# Nanobody variants against the flagellar protein FliT

The target is the flagellar protein FliT from Propionivibrio, and the binder is a nanobody. Residues are numbered sequentially along each chain.

Target sequence: MEIERQYLAALDLTHQMVIAAGTQDWETLTGLEKLRAERIAATPSIASLTSSLEPALARRIATIITEIERENVEILEQIQAWQKHARILLRLDKSEPLPERQQ

Starting nanobody: QVQLVETGGGLVQAGGSLRLSCAASGNIRHIRSMGWFRQAPGKQRELVAAINGVGTTNYADSVKGRFTISRDNTKGSVYLQMNSLKPEDTAVYYCAADEKYLLSDDPDYWGRGTQVTVSS

Co-folded model of the target and the binder:
Amino acid sequence: MEIERQYLAALDLTHQMVIAAGTQDWETLTGLEKLRAERIAATPSIASLTSSLEPALARRIATIITEIERENVEILEQIQAWQKHARILLRLDKSEPLPERQQ
Amino acid sequence: QVQLVETGGGLVQAGGSLRLSCAASGNIRHIRSMGWFRQAPGKQRELVAAINGVGTTNYADSVKGRFTISRDNTKGSVYLQMNSLKPEDTAVYYCAADEKYLLSDDPDYWGRGTQVTVSS
């Protein structure tokens, strides 16, 4: 129960990062990344608890970790899309209007 | 811009069963948890059951073993199967949805509610 809630809190922070990246709020994203790192560091390692975890709980925690990784990929995709957009703006900043806001 | 529509409420005899459904529509991309609250006349609103996108469920102690929450991941729908109903279960039942995986006591979105009345 307690360990599952700790991993869910990390997942909630990750989802907030998805929203921040999608709205191009890089300041919030950086702050959330720091907070998530602090929460993960405070969370007991799965390895230290492996022999004491019920199999159903272990499967649920594995599912949470998988979802964190899936949302990390989404965050990276948003960052890469913005970086591509920024390179276009820097290359053409004297002669082209700014593009509309990206997702 | 998320709308939640509850169906399935009504009048039922004690010991009977009901199944509530909640359909979410609109911009549901960031919804991560859904659940049911209820409010009886003169009482505070209370969480009944919640489920999130990774399959974690939570139940009020008063309904454990009698109620089951489930969801259809593809449609953004959540269901509450209510068995062995008691007059104490009489309340307006509200669907709720949240962008957090841990459903809060102040969810982002609410339905209009559906009445469940359990007669003896």
């Amino acid at each position: 129960m307690e360990i599952e809630r700790q991993y869910l809190a990390a997942l909630d922070l990750t989802h907030q990062m998805v929203i921040a990246a999608g709205t191009q709020d890089w300041e919030t994203l950086t702050g959330l990344e720091k907070l998530r790192a602090e929460r993960i560091a405070a969370t007991p390692s799965i390895a230290s608890l492996t022999s004491s975890l019920e199999p159903a709980l272990a499967r649920r925690i594995a599912t949470i970790i998988t979802e964190i990784e899936r949302e990390n990929v989404e965050i990276l995709e948003q960052i890469q899309a913005w970086q591509k957009h920024a390179r276009i703006l820097l290359r053409l900043d004297k002669s082209e209007p700014l593009p509309e806001r990206q997702q | 811009q998320v709308q939640l529509v509850e169906t399935g409420g009504g009048l039922v005899q004690a010991g009977g069963s009901l199944r509530l459904s909640c359909a979410a529509s609109g911009n549901i991309r960031h919804i991560r948890s859904m659940g049911w609250f209820r409010q009886a006349p003169g009482k505070q609103r209370e969480l009944v059951a919640a489920i999130n996108g990774v399959g974690t469920t939570n139940y009020a102690d008063s309904v454990k073993g009698r109620f089951t929450i489930s969801r259809d991941n593809t449609k953004g729908s959540v269901y509450l199967q209510m068995n062995s109903l008691k007059p104490e279960d009489t309340a307006v039942y509200y669907c709720a949805a949240d962008e957090k995986y841990l459903l809060s006591d102040d969810p982002d979105y609410w339905g209009r509610g559906t009445q469940v009345t359990v007669s003896s």

Nothing here has been measured: the structures and the binding effects alike are computational predictions.

## Variant 1: Y101F

Following Y101F, predicted binding to the target is reduced. The starting nanobody remains the parent.

Y101 sits in CDR3. In the parent its side chain packs on L11, D12 and H15 of the target and hydrogen-bonds to the target's E67 and E71, while its backbone hydrogen-bonds to D12. The model does not settle on a position for F101, so its new contacts cannot be read. Phenylalanine keeps the aromatic ring but has no hydroxyl, so the likely cost is the pair of hydrogen bonds to the two glutamates.

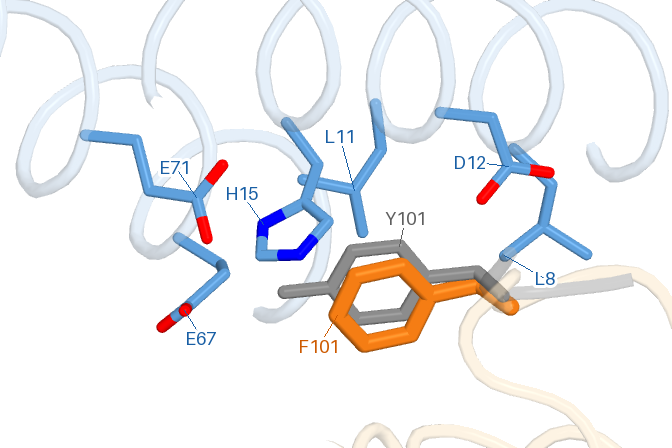
Y101F in close-up, with the old side chain in gray, the new one in orange and target residues L8, L11, D12, H15, E67 and E71 in blue. Here and below, any dashes link polar atoms that lie close in one sampled model; the text counts only contacts that most of the models share.

## Variant 2: R32I

The short version for R32I: likely worse binding. The parent is unchanged.

R32, in CDR1, forms a salt bridge with the target's E71, and it hydrogen-bonds to and packs against H15. It also lies close to R70, a like charge that should count slightly against it. The placement of I32 is too uncertain to interpret. Isoleucine is greasy and uncharged, so it cannot pair with E71, and that loss probably outweighs any relief from leaving R70's neighborhood.

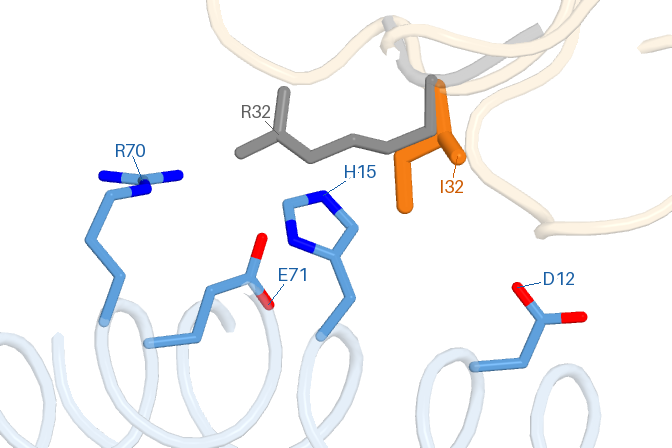
R32I laid onto the earlier design's pose, with target residues D12, H15, R70 and E71.

## Variant 3: H30Y and V54I

The double mutation H30Y and V54I in the binder is expected to raise affinity for the target. Both changes are carried forward into a new parent.

H30 is in CDR1 and V54 in CDR2. Y30 keeps the backbone hydrogen bond to the target's H15 and the packing on H15 and I19, and adds contact with V18. I54 touches the same target residues as V54 did: T63, I64 and E67. Elsewhere, the binder's E99 gains a backbone hydrogen bond to H15 and packing on I19, while T56 gives up its hydrogen bond to E4. The larger side chains plausibly fill the surface better, but the two mutations arrive together and the credit cannot be divided.

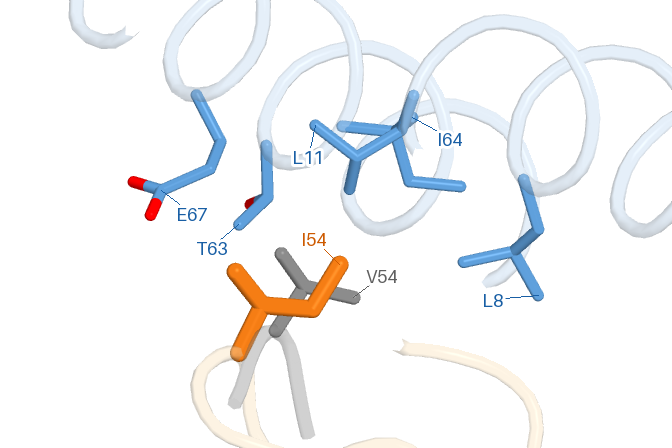
V54I in close-up, with target residues L8, L11, T63, I64 and E67.

## Variant 4: Y30F, R32K and L102V

The variant of the binder with Y30F, R32K and L102V loses a large amount of affinity in the prediction. None of the three mutations is kept.

In the parent, Y30 packs on the target's H15, V18 and I19 and holds H15 through its backbone. R32 packs on H15 and pairs with E71. L102, in CDR3, packs on L8 and makes a backbone hydrogen bond to D12. None of the replacements has a trustworthy modelled position. All three are fairly conservative: F30 stays aromatic, K32 stays positive and V102 stays greasy. The contacts do not show which change does the damage.

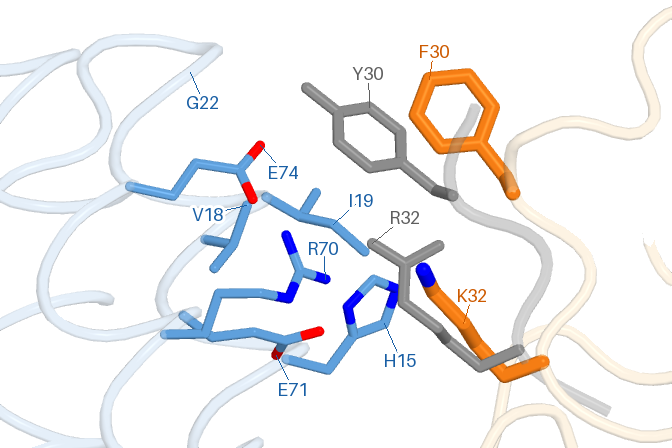
R32K and Y30F in close-up, with target residues H15, V18, I19, G22, R70, E71 and E74.

## Variant 5: Y30V and L102V

So here's the deal with the Y30V and L102V variant: it is predicted to bind the target much worse. The parent stays as it is.

Here R32 is untouched, and the changes fall on the CDR1 tyrosine over H15, V18 and I19 and the CDR3 leucine against L8. Again the model gives no dependable placement for either new residue. Valine is smaller than both tyrosine and leucine, so thinner packing at one or both sites is a reasonable inference, though the pair cannot be separated.

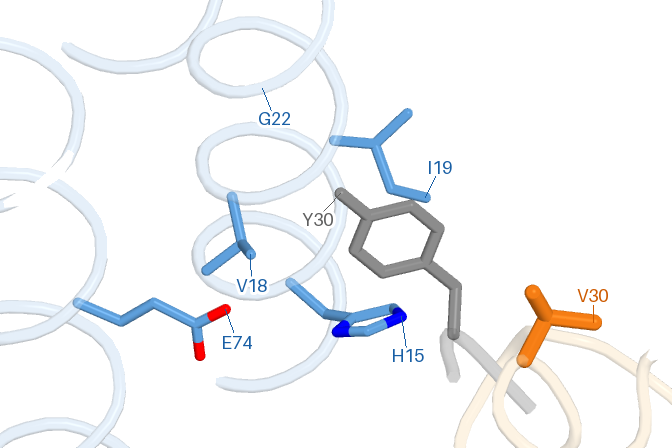
Y30V in close-up, with target residues H15, V18, I19, G22 and E74.

## Variant 6: R29F and I54V

The predicted outcome of R29F with I54V is a large loss of binding to the target. Neither mutation is carried forward.

R29, in CDR1, forms a salt bridge with the target's E74 in the parent, and I54 packs on T63, I64 and E67. Neither F29 nor V54 can be placed with confidence. Phenylalanine has no charge to offer E74, which probably contributes, while I54V trims a side chain that faces a partly greasy patch. How much each change costs remains open.

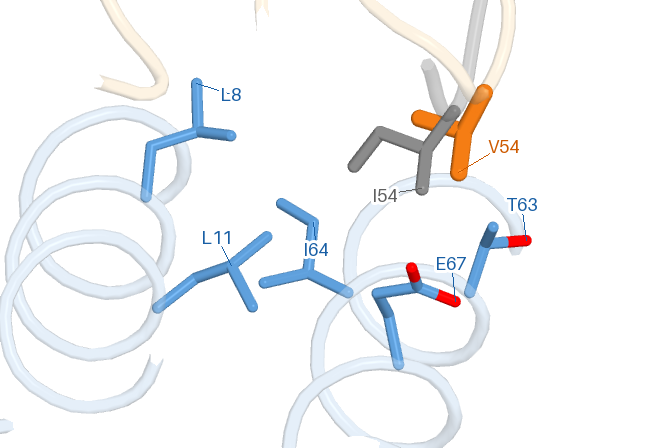
I54V laid onto the earlier design's pose, with target residues L8, L11, T63, I64 and E67.

## Variant 7: L102G

Following L102G, binding to the target is expected to be greatly reduced. The parent keeps its leucine.

This mutation stands alone, so the effect belongs to position 102. L102 packs on the target's L8 and hydrogen-bonds to D12 through its backbone. The modelled position of G102 is unreliable. Glycine has no side chain to set against L8, and the lost greasy contact is the simplest explanation.

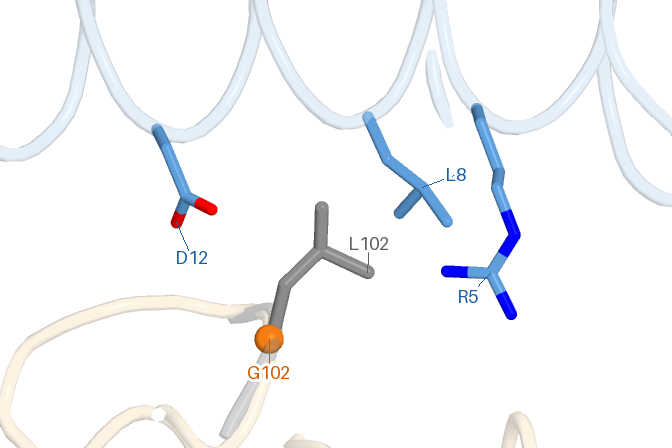
L102G laid onto the earlier design's pose, with target residues R5, L8 and D12.

## Variant 8: E99I

The short version for E99I: likely better binding. I99 joins the parent.

Position 99 is in CDR3. E99 packs on the target's I19 and makes a backbone hydrogen bond to H15, and I99 is modelled with exactly the same two partners. The list of contacts therefore does not explain the change by itself. The difference probably lies in polarity: a greasy isoleucine suits the greasy I19 better than a charged glutamate does.

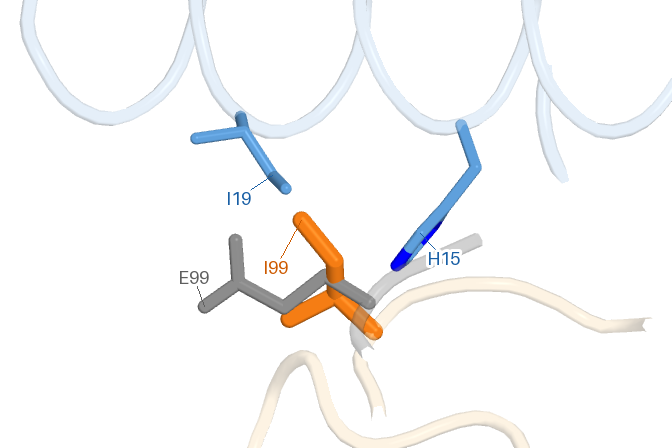
E99I in close-up, with target residues H15 and I19.

## Variant 9: I99W

I99W in the binder is expected to lower affinity for the target. The parent keeps I99.

W99 retains the backbone hydrogen bond to H15 and the packing on I19, and its larger side chain also reaches the target's Q16. The prediction is worse despite the extra contact. Tryptophan is much bulkier than isoleucine, so it may simply fit this spot less comfortably, but the contacts do not prove it.

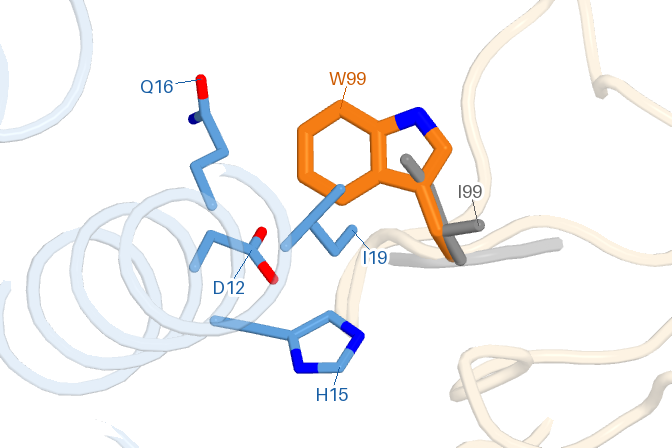
I99W in close-up, with target residues D12, H15, Q16 and I19.

## Variant 10: Y30H, G53T and T57I

The variant of the binder with Y30H, G53T and T57I gains affinity, according to the prediction. All three changes enter the parent, and position 30 returns to the histidine of the starting nanobody.

H30 keeps the backbone hydrogen bond to H15 and the packing on H15 and I19, but gives up Y30's contact with V18. Positions 53 and 57, both in CDR2, have no steady contact with the target before or after. I99 also loses its backbone hydrogen bond to H15. On paper the interface shrinks a little, so the contacts do not explain the gain, and no single mutation can claim it.

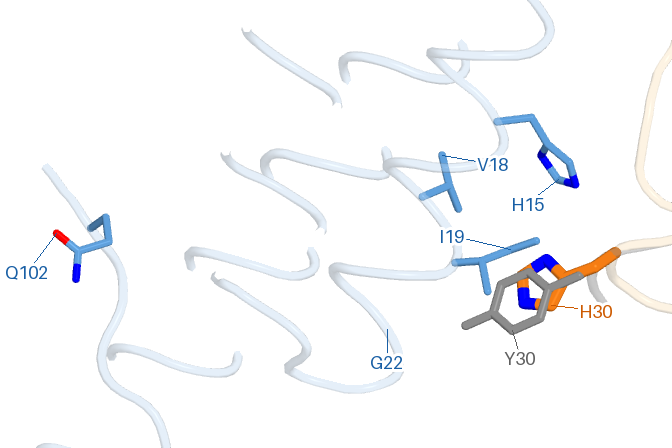
Y30H in close-up, with target residues H15, V18, I19, G22 and Q102.

## Variant 11: R32K, I54V and K100Y

So here's the deal with the R32K, I54V and K100Y variant: it binds the target much worse in the prediction. The parent stands.

In this parent R32 still packs on H15 and pairs with E71, I54 packs on I64 and E67, and K100, in CDR3, packs on the target's D12. No reliable position emerges for any of the three replacements. K100Y removes a positive charge beside an acidic residue, which may hurt, but the other two changes could matter as much.

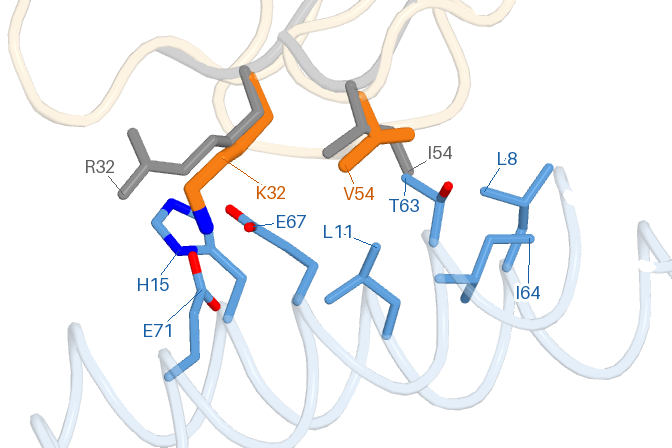
I54V and R32K laid onto the earlier design's pose, with target residues L8, L11, H15, T63, I64, E67 and E71.

## Variant 12: R32L and I54V

The outcome of R32L with I54V is a large predicted loss of binding to the target. Both mutations are left behind.

L32 still packs on H15 but no longer has a salt bridge with E71. V54 keeps E67 and loses I64. The binder's H30 also loses its contacts with H15 and I19, including the backbone hydrogen bond. T56 gains a hydrogen bond to E4 and packing on E4 and L8, which evidently does not compensate in the prediction. The missing charge pair with E71 is a likely contributor, alongside the reduced CDR2 packing.

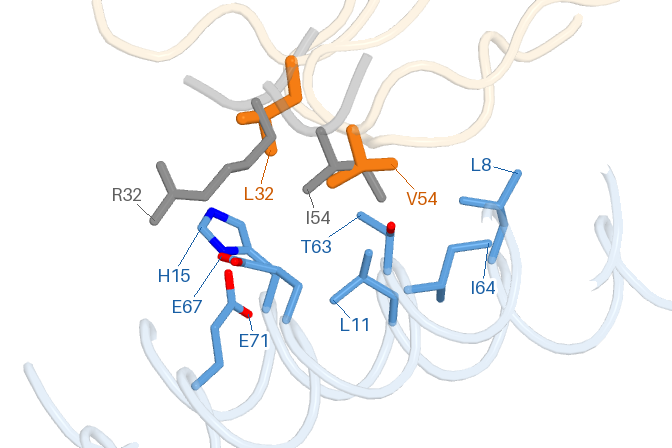
I54V and R32L in close-up, with target residues L8, L11, H15, T63, I64, E67 and E71.

## Variant 13: R32A and Y101R

Following R32A and Y101R, predicted binding to the target is greatly reduced. The parent is unchanged.

R32 contributes the salt bridge to E71. Y101 packs on L11, D12, H15, E67 and E71, with side-chain hydrogen bonds to both glutamates and a backbone hydrogen bond to D12. The model leaves A32 and R101 without a settled position. R101 brings positive charge to an acidic neighborhood, yet the pair still fares badly; losing the aromatic ring and the charge at position 32 may both play a part.

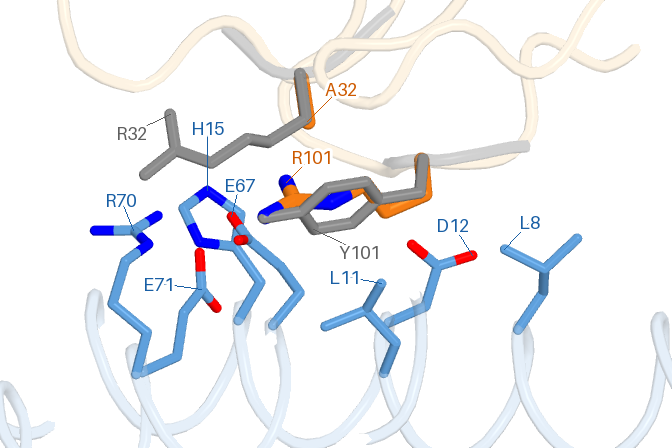
Y101R and R32A laid onto the earlier design's pose, with target residues L8, L11, D12, H15, E67, R70 and E71.

## Variant 14: R32L and I99L

The short version for R32L with I99L: likely much worse binding. Neither leucine is kept.

L32 again holds on to H15 and loses the salt bridge with E71. L99 drops the packing on I19 and makes only slight contact with H15. H30 loses its hold on H15 and I19 as well, while T56 picks up packing on L8. Both mutated positions give up something, so the blame is shared, with the lost charge pair a probable part of it.

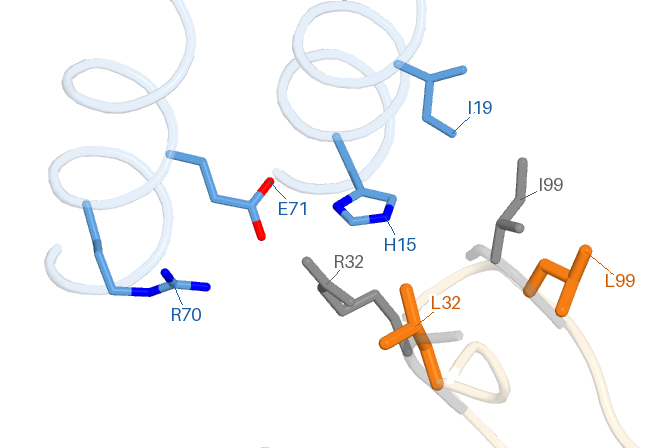
R32L and I99L in close-up, with target residues H15, I19, R70 and E71.

## Variant 15: H30T and L102F

H30T with L102F in the binder is expected to lower affinity for the target by a large margin. The parent keeps H30 and L102.

T30 retains the backbone hydrogen bond to H15, but its smaller side chain no longer packs on H15 or I19. F102 turns from the target's L8 to R5. Swapping a greasy partner for a charged one looks unfavorable, though the loss at position 30 may weigh just as much.

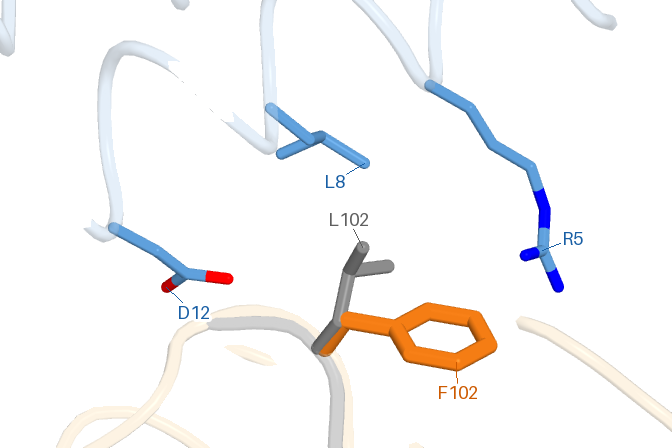
L102F in close-up, with target residues R5, L8 and D12.

## Variant 16: Y101S

The Y101S variant of the binder loses affinity in the prediction. Y101 stays in the parent.

S101 keeps the backbone hydrogen bond to D12 and adds a side-chain one to the same residue. It loses the packing on L11, H15, E67 and E71 and the hydrogen bonds to both glutamates. Nearby, H30 and R32 gain hydrogen bonds to H15, and I54 trades E67 for L11. Serine has a hydroxyl but no ring and is much smaller, so lost reach and packing probably explain the result.

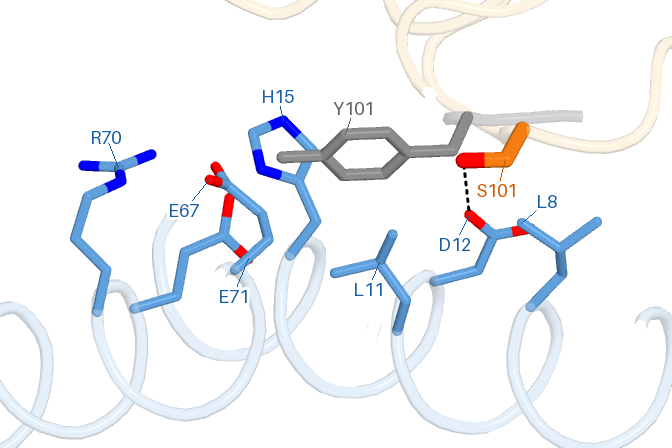
Y101S in close-up, with target residues L8, L11, D12, H15, E67, R70 and E71.

## Variant 17: R32Y and N52G

So here's the deal with the R32Y and N52G variant: it is predicted to bind the target much worse. Neither change is carried forward.

N52, in CDR2, only grazes the target's L8 in the parent, whereas R32 packs on H15 and pairs with E71. Neither replacement has a well-defined modelled position. Tyrosine cannot supply arginine's positive charge, which is the likelier source of trouble, but N52G is not tested alone.

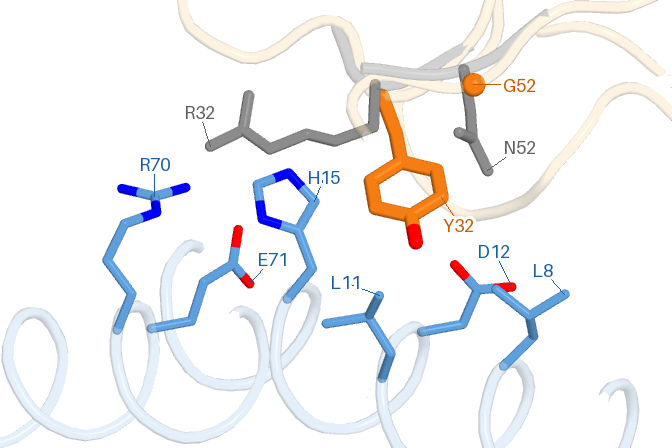
R32Y and N52G laid onto the earlier design's pose, with target residues L8, L11, D12, H15, R70 and E71.

## The final design

The best design is the parent that emerges from variant 10. It differs from the starting nanobody by G53T, V54I, T57I and E99I, and is predicted to bind far better than the start. Its modelled interface carries moderate confidence.

Final nanobody: QVQLVETGGGLVQAGGSLRLSCAASGNIRHIRSMGWFRQAPGKQRELVAAINTIGTINYADSVKGRFTISRDNTKGSVYLQMNSLKPEDTAVYYCAADIKYLLSDDPDYWGRGTQVTVSS

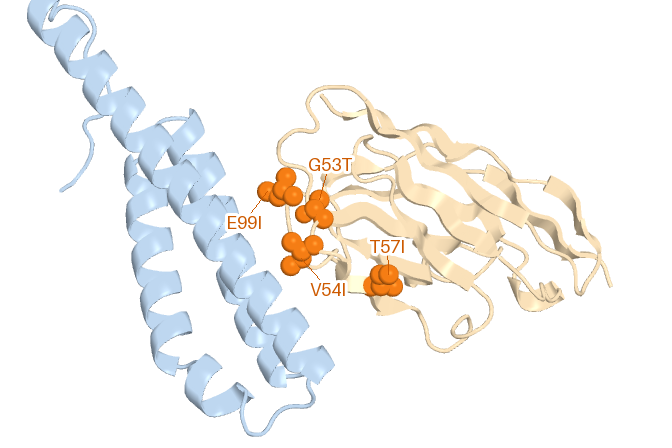
The whole final complex, with the target in pale blue, the binder in pale orange and the side chains that differ from the start as orange spheres.

## What this target wants from a binder

The predictions favor a binder that meets a helical surface of mixed character, with acidic residues beside greasy ones.

Position 101 wants tyrosine. Phenylalanine and serine each fare worse alone, which suggests that ring and hydroxyl both matter against L11, E67 and E71. Position 32 favors arginine, facing E71 and H15. Isoleucine is worse alone, and lysine, leucine, alanine and tyrosine all appear in losing combinations, so positive charge seems necessary but perhaps not sufficient.

Position 102 favors leucine against L8. Glycine is clearly worse alone; valine and phenylalanine fail only alongside other changes. Position 99 favors a mid-sized greasy residue near I19: isoleucine beats both glutamate and tryptophan, while leucine is tested only with R32L.

Isoleucine at 54 looks preferable to valine near I64 and E67, but every comparison there includes another mutation. Position 30 is less settled, since histidine and tyrosine both appear in improved designs. R29 and K100 sit opposite acidic E74 and D12, so keeping their positive charge is sensible, if unproven. The gain that comes with G53T and T57I has no visible contact behind it.

What the predictions advise against is removing the charge at 32, stripping the ring or hydroxyl from 101, or cutting away the side chain at 102.